# Sixteen mutations in a minibinder against an anti-sigma factor antagonist

The target was a bacterial anti-sigma factor antagonist.

Target sequence: MQNKNEVTLKKQGSVVIFNIQGDITSFSEPFLNQAYKEANDQGTEKILLNLEEGAYINSGGIAVLIQILAQTKKNNQQISITGLSEHFKKIFNMVGITKFADIHNDVESAIAVMSK

Starting binder sequence: GLEEKIKKAKKLEAEIKKHLDTEIDVVLPIMAHIQTQVLKLSKKEKRSEKEKAIWDLMVEILRIKVKRYRKEIKNSNKYNKELFKMVEDYLKKL

The predicted pose of the binder on its target:
Amino acid sequence: MQNKNEVTLKKQGSVVIFNIQGDITSFSEPFLNQAYKEANDQGTEKILLNLEEGAYINSGGIAVLIQILAQTKKNNQQISITGLSEHFKKIFNMVGITKFADIHNDVESAIAVMSK
Amino acid sequence: GLEEKIKKAKKLEAEIKKHLDTEIDVVLPIMAHIQTQVLKLSKKEKRSEKEKAIWDLMVEILRIKVKRYRKEIKNSNKYNKELFKMVEDYLKKL
Repeated sequence: MQNKNEVTLKKQGSVVIFNIQGDITSFSEPFLNQAYKEANDQGTEKILLNLEEGAYINSGGIAVLIQILAQTKKNNQQISITGLSEHFKKIFNMVGITKFADIHNDVESAIAVMSK
Repeated sequence: GLEEKIKKAKKLEAEIKKHLDTEIDVVLPIMAHIQTQVLKLSKKEKRSEKEKAIWDLMVEILRIKVKRYRKEIKNSNKYNKELFKMVEDYLKKL
């Protein structure tokens, strides 16, 4: 149970929200991949990654997030991220992740944009 | 006035240092991790469709970062040229 994530899925309209609790590291890979598989198997077209506020994200965790982004790109799924600190928003932009996922300040603003 | 220009230059210098510190201490280690993942996947004889997609996106992210570094170097060279021109103009007035 130590160093594990809890990922719960919530459908809100056409968007499937991944509520991700805990730090995001390389150990997050099986939990995030399982959540993605469940959403993808259900024909999901729109995914929101809702990260826990204040969660720690290391380089391995960023690599895991990129794995999810790669799968969404392959499957033509829209993906957005919320719950990032201003520090991590800057880091994600500097790495180039923001070219492949929209960043939003909160779940409600993300849903509004994603739902049109 | 001159005091305002000095204050603005010091603020710009501090912002540049903070950006470079973030690049070196945080971003470059992330890029190194991505490169390691790309290298590991490149050495496999068989890759799944998922692994191919991951490879493709990680390579694209690396390429985007290289393009950004090229732009930063070009902009730095432009700044140096502008500074040289300012000094040259000042010396001509003497």

Every structure and binding effect described here is a computational prediction, not a measurement.

1. With His33→Arg, predicted binding held steady. Histidine, on the binder's second helix, had rested against the target's Ser59 and Gly60. Arginine kept both contacts and added a hydrogen bond to Ser59, perhaps too exposed to water to be worth much. The starting design stayed in place.

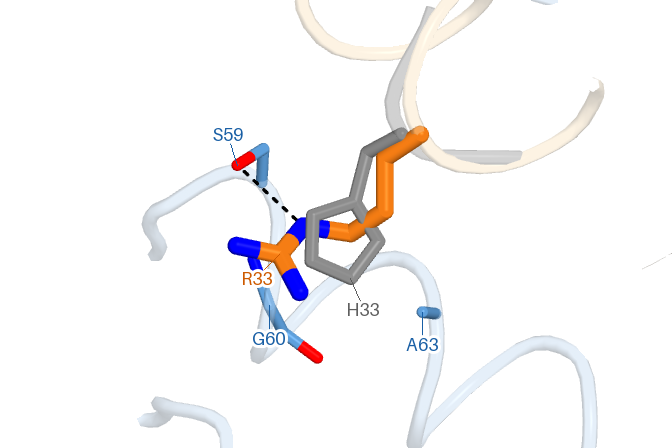
His33→Arg beside the target's Ser59, Gly60 and Ala63, with the old side chain in gray, the new one in orange and target residues in blue. Throughout, dashed lines are the polar contacts of just the one model drawn; the discussion ignores those that don't recur across predictions.

2. Grafting Met58→Phe onto the starting design improved its predicted grip. Methionine, on the binder's third helix, had touched the target's Ala63 and Ile66, and phenylalanine reached Gln67 as well. A broad, rigid ring probably covered this largely nonpolar patch better than a flexible chain. Elsewhere, the binder's Lys65 gained contact with the target's Val95, while its Met31 lost Val95 and its His19 and Thr22 lost Met94. This mutant became the best design so far.

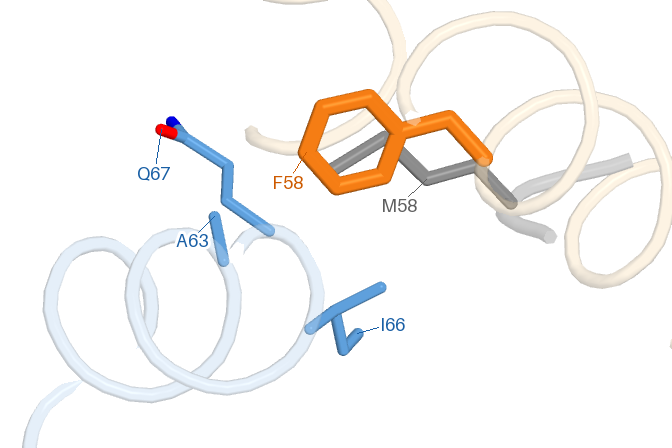
Met58→Phe with the target's Ala63, Ile66 and Gln67.

3. Lys10→Glu left the design an equally good binder in the model. Neither side chain at this position on the first helix made lasting contact with the target, which likely explains why reversing the charge mattered so little. Lys10 was retained.

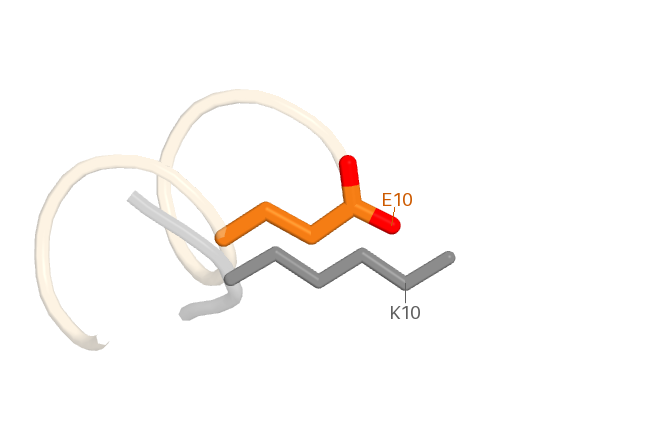
Lys10→Glu, with no target residue near enough to draw.

4. Lys71→Glu yielded a binder predicted to grip far less firmly than the best design so far. The lysine, on the third helix, had no consistent contact with the target, yet the mutant could not be placed reliably in a complex. The contacts did not explain this, and the mutation was dropped.

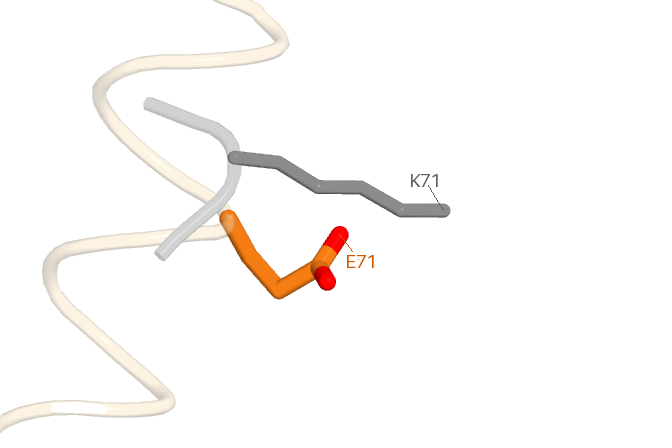
Lys71→Glu laid onto the earlier design's pose, with no target residue within drawing range.

5. Bearing Ile54→Arg, the binder was predicted to bind much less strongly. Isoleucine, on the third helix, had nestled against the target's Gln67 and Ala70, whereas the mutant had no trustworthy bound arrangement. A long, charged side chain was probably a poor match for a spot that suited isoleucine's compact shape. Ile54 stayed.

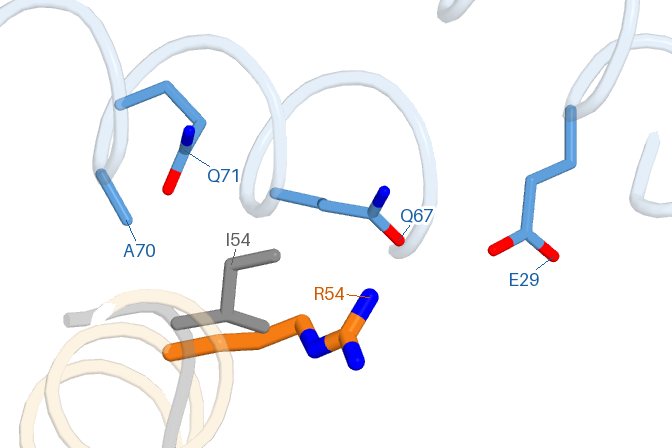
Ile54→Arg with the target's Glu29, Gln67, Ala70 and Gln71.

6. With Ile54→Thr, predicted binding weakened. Threonine branches at the beta carbon like isoleucine, but it is smaller and more polar, and it only grazed the target's Gln67 and Ala70. The binder's Phe58 also lost Gln67 and its Lys65 lost Val95, although its His19, Thr22 and Met31 regained their original contacts. Threonine seemed to leave the site underfilled, and it was set aside.

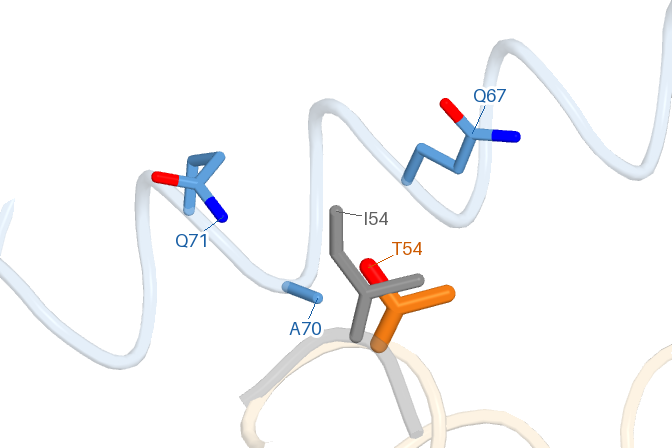
Ile54→Thr with the target's Gln67, Ala70 and Gln71.

7. Introducing Glu49→Asp into the best design so far left its modelled grip unchanged. Both acidic residues, on the third helix, merely brushed the target's Lys74. Shortening the side chain apparently had no substantial interaction to disturb, and Glu49 remained.

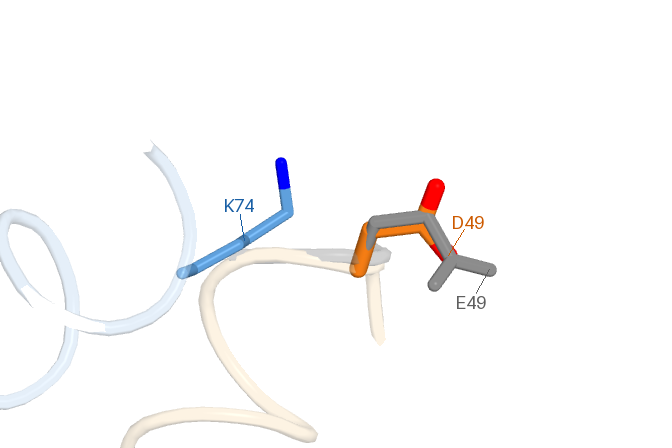
Glu49→Asp near the target's Lys74.

8. Ile30→Thr left the design a far weaker binder by prediction. From the second helix, isoleucine had fitted against the target's Ser59, Ile62 and Val95. With threonine, the model found no dependable way to seat the binder. Losing nonpolar bulk and putting a hydroxyl beside two greasy side chains probably undermined an anchor point, so Ile30 was kept.

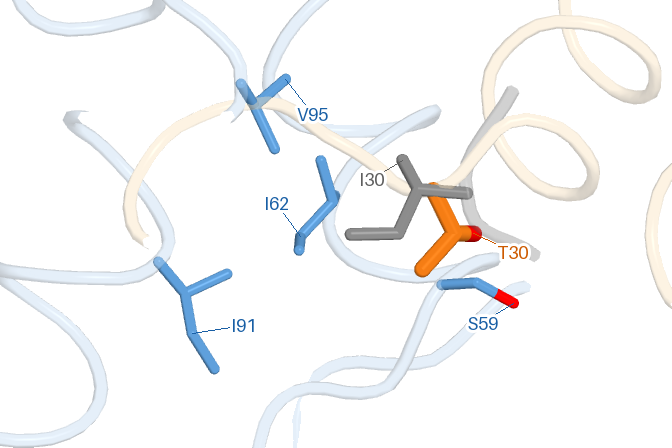
Ile30→Thr laid onto the earlier design's pose, with the target's Ser59, Ile62, Ile91 and Val95.

9. Leu57→Ser yielded a binder expected to hold the target far less firmly than the best design so far. Leucine, on the third helix, had sat among the target's Ile66, Leu69, Ala70 and Phe100, and the mutant's placement was uncertain. Small, polar serine would presumably leave a cavity in this hydrophobic cluster. The mutation was discarded.

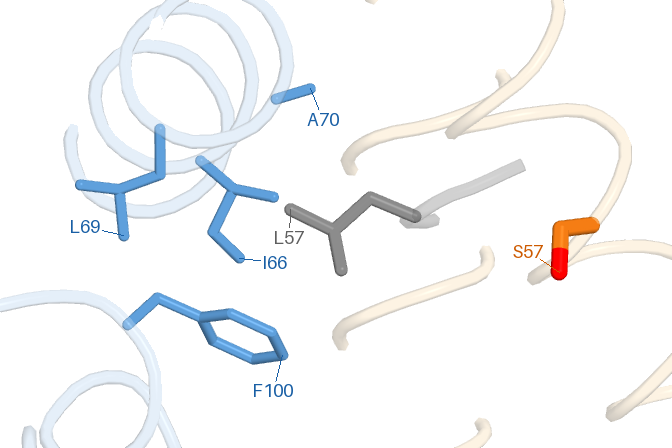
Leu57→Ser laid onto the earlier design's pose, with the target's Ile66, Leu69, Ala70 and Phe100.

10. Bearing His33→Phe, the binder bound with essentially unchanged predicted strength. Phenylalanine kept histidine's contacts with the target's Ser59 and Gly60 and extended to Ala63. Since neither this extra surface nor arginine's hydrogen bond had paid off, the position looked like a tolerant edge of the interface. His33 stayed.

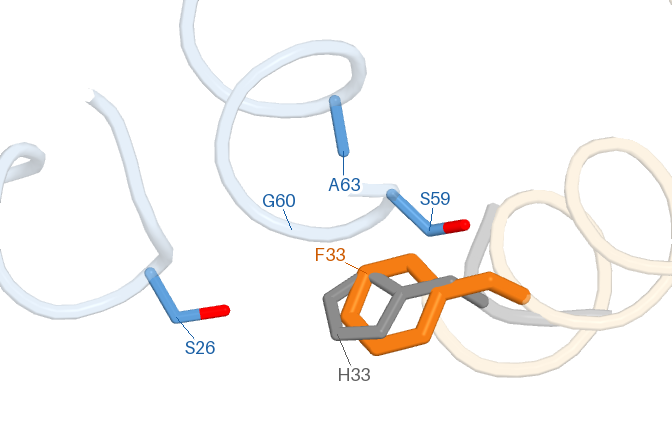
His33→Phe with the target's Ser26, Ser59, Gly60 and Ala63.

11. With Ile54→Leu, computed binding weakened sharply. Leucine still touched the target's Gln67 and Ala70 and added Ile66. The binder's His19 and Thr22 picked up the target's Met94, and its Ile64 picked up Lys99, but its Phe58 lost Gln67. These contacts hardly accounted for so large a drop. Taken with arginine and threonine, the result suggested that the site favored isoleucine's particular size and branching, and that being hydrophobic was not enough. Leucine was not adopted.

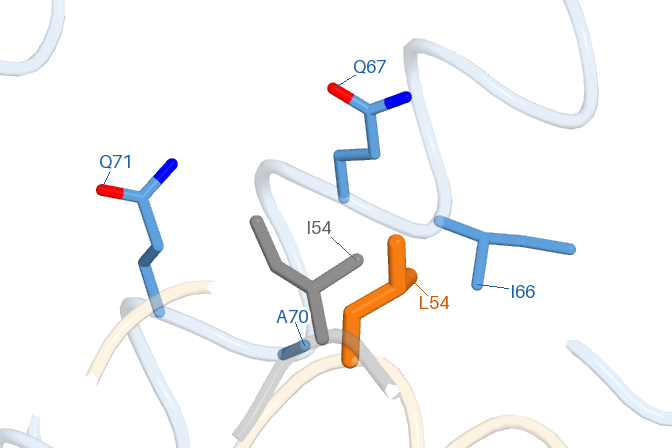
Ile54→Leu with the target's Ile66, Gln67, Ala70 and Gln71.

12. Grafting Lys65→Gln onto the best design so far tightened its predicted grip. Lysine, on the third helix, had hydrogen-bonded to the backbone of the target's Met94 and leaned on Val95. Glutamine still touched Val95 and moved its hydrogen bond to that residue's backbone. Nearby, the binder's Ile64 gained contact with the target's Lys99 and Phe100, and its Arg68 bonded to the backbone of Asn93. A shorter, neutral side chain, cheaper to shield from water, may have let the helix settle closer. Gln65 was carried forward with Phe58.

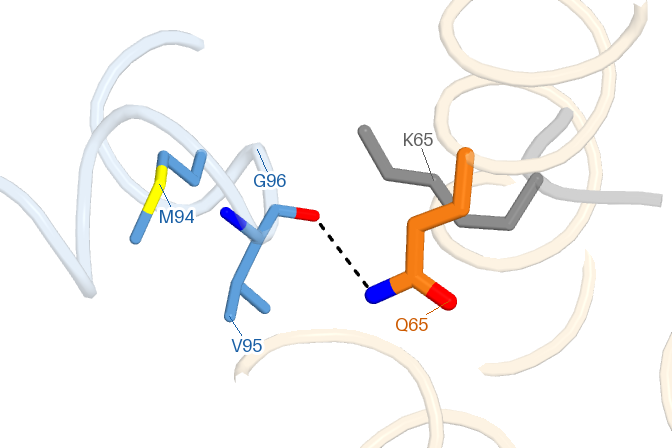
Lys65→Gln with the target's Met94, Val95 and Gly96.

13. Pro29→Asn made the design a stronger binder in the model. Both residues only skimmed the target's Ser59, and the binder's Val26 lost contact with the target's Met94, so the contacts offered no explanation. Proline cannot donate a backbone hydrogen bond and tends to kink helices, so replacing it may have steadied the second helix just before Ile30. Asn29 joined the best design so far.

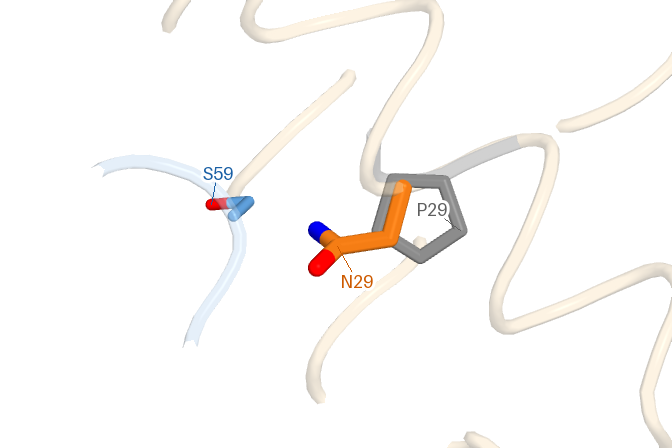
Pro29→Asn near the target's Ser59.

14. Tyr69→His yielded a binder predicted to grip about as firmly as the best design so far. Like tyrosine, histidine reached from the third helix to touch the target's Met94 and hydrogen-bond to its backbone, although the binder's Arg68 lost its own bond to that backbone. Either polar ring seemed able to do the job, and Tyr69 was left in place.

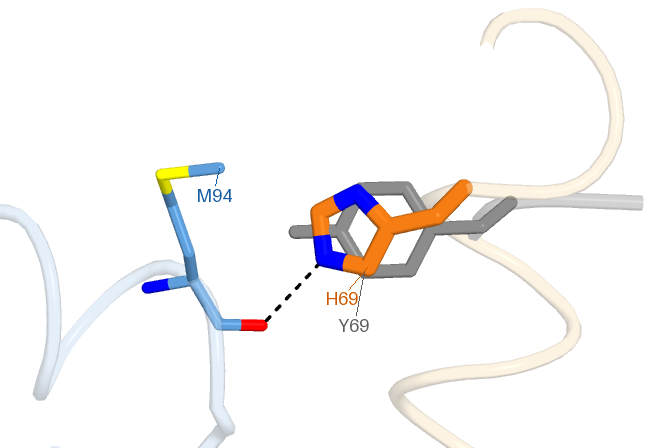
Tyr69→His with the target's Met94.

15. Bearing Glu23→Gln, the binder was expected to bind less strongly. Glutamate, on the second helix, had lain against the target's Lys90 and Met94, forming a salt bridge with Lys90. Glutamine kept only the Met94 contact, and the binder's Glu13 also lost a hydrogen bond to the target's Ser59. Because the two side chains are so similar in shape, the missing charge was the likely cause. Glu23 was retained.

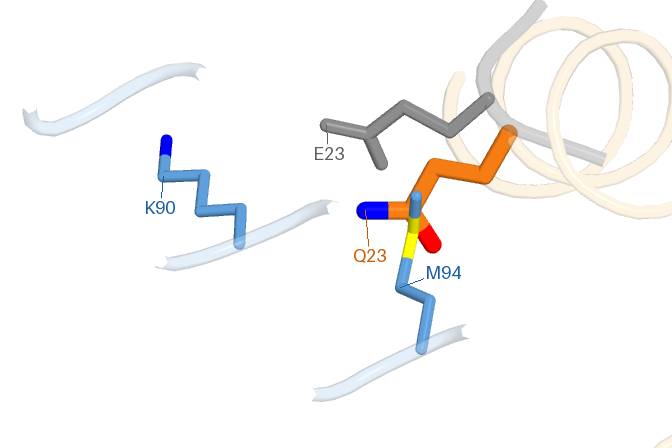
Glu23→Gln with the target's Lys90 and Met94.

16. With Ile61→Thr, predicted binding stayed about level. Isoleucine, on the third helix, had pressed against the target's Ile66 and Phe100, while threonine made only glancing contact with those and Val95. The binder's Ile64 gained the target's Gly96 and its Arg68 gained Met94, though its Tyr69 lost the bond to Met94's backbone. The neighbors may have compensated for the smaller side chain. Ile61 was kept.

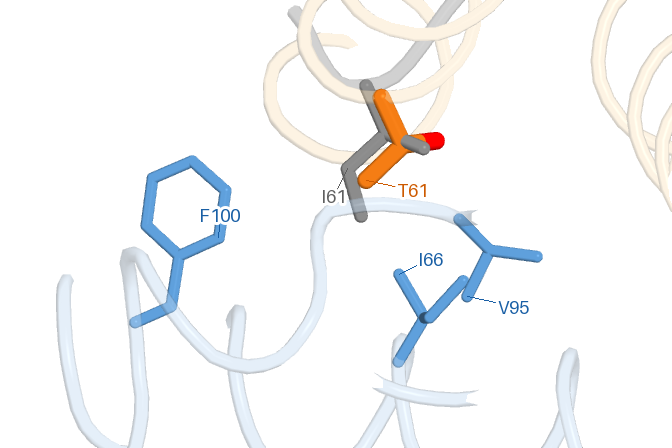
Ile61→Thr with the target's Ile66, Val95 and Phe100.

The best design overall combined Met58→Phe, Lys65→Gln and Pro29→Asn. It was predicted to bind far better than the starting design, with a confidently modelled interface.

Final binder sequence: GLEEKIKKAKKLEAEIKKHLDTEIDVVLNIMAHIQTQVLKLSKKEKRSEKEKAIWDLFVEILRIQVKRYRKEIKNSNKYNKELFKMVEDYLKKL

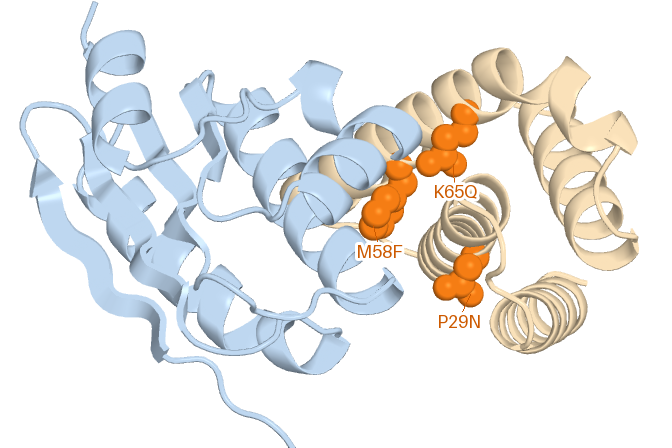
The final complex, with the target in pale blue, the binder in pale orange and the side chains that differ from the start as orange spheres.

For this target, the predictions favor a well-fitted hydrophobic core supplied by the binder's second and third helices. That means Ile30 against the target's Ile62 and Val95, Leu57 among Ile66, Leu69, Ala70 and Phe100, Ile54 against Gln67 and Ala70, and an aromatic Phe58 across Ala63, Ile66 and Gln67. Around that core, they favor a negative charge at binder position 23 for the target's Lys90, a neutral glutamine at 65 for the backbone of Val95, and asparagine over proline at 29. Binder positions 10, 33, 49, 61 and 69 tolerated the replacements tried, without predicted gain. The changes to avoid are small polar residues at 30 or 57, arginine, threonine or even leucine at 54, loss of the charge at 23, and glutamate at 71, despite that position's lack of a lasting target contact.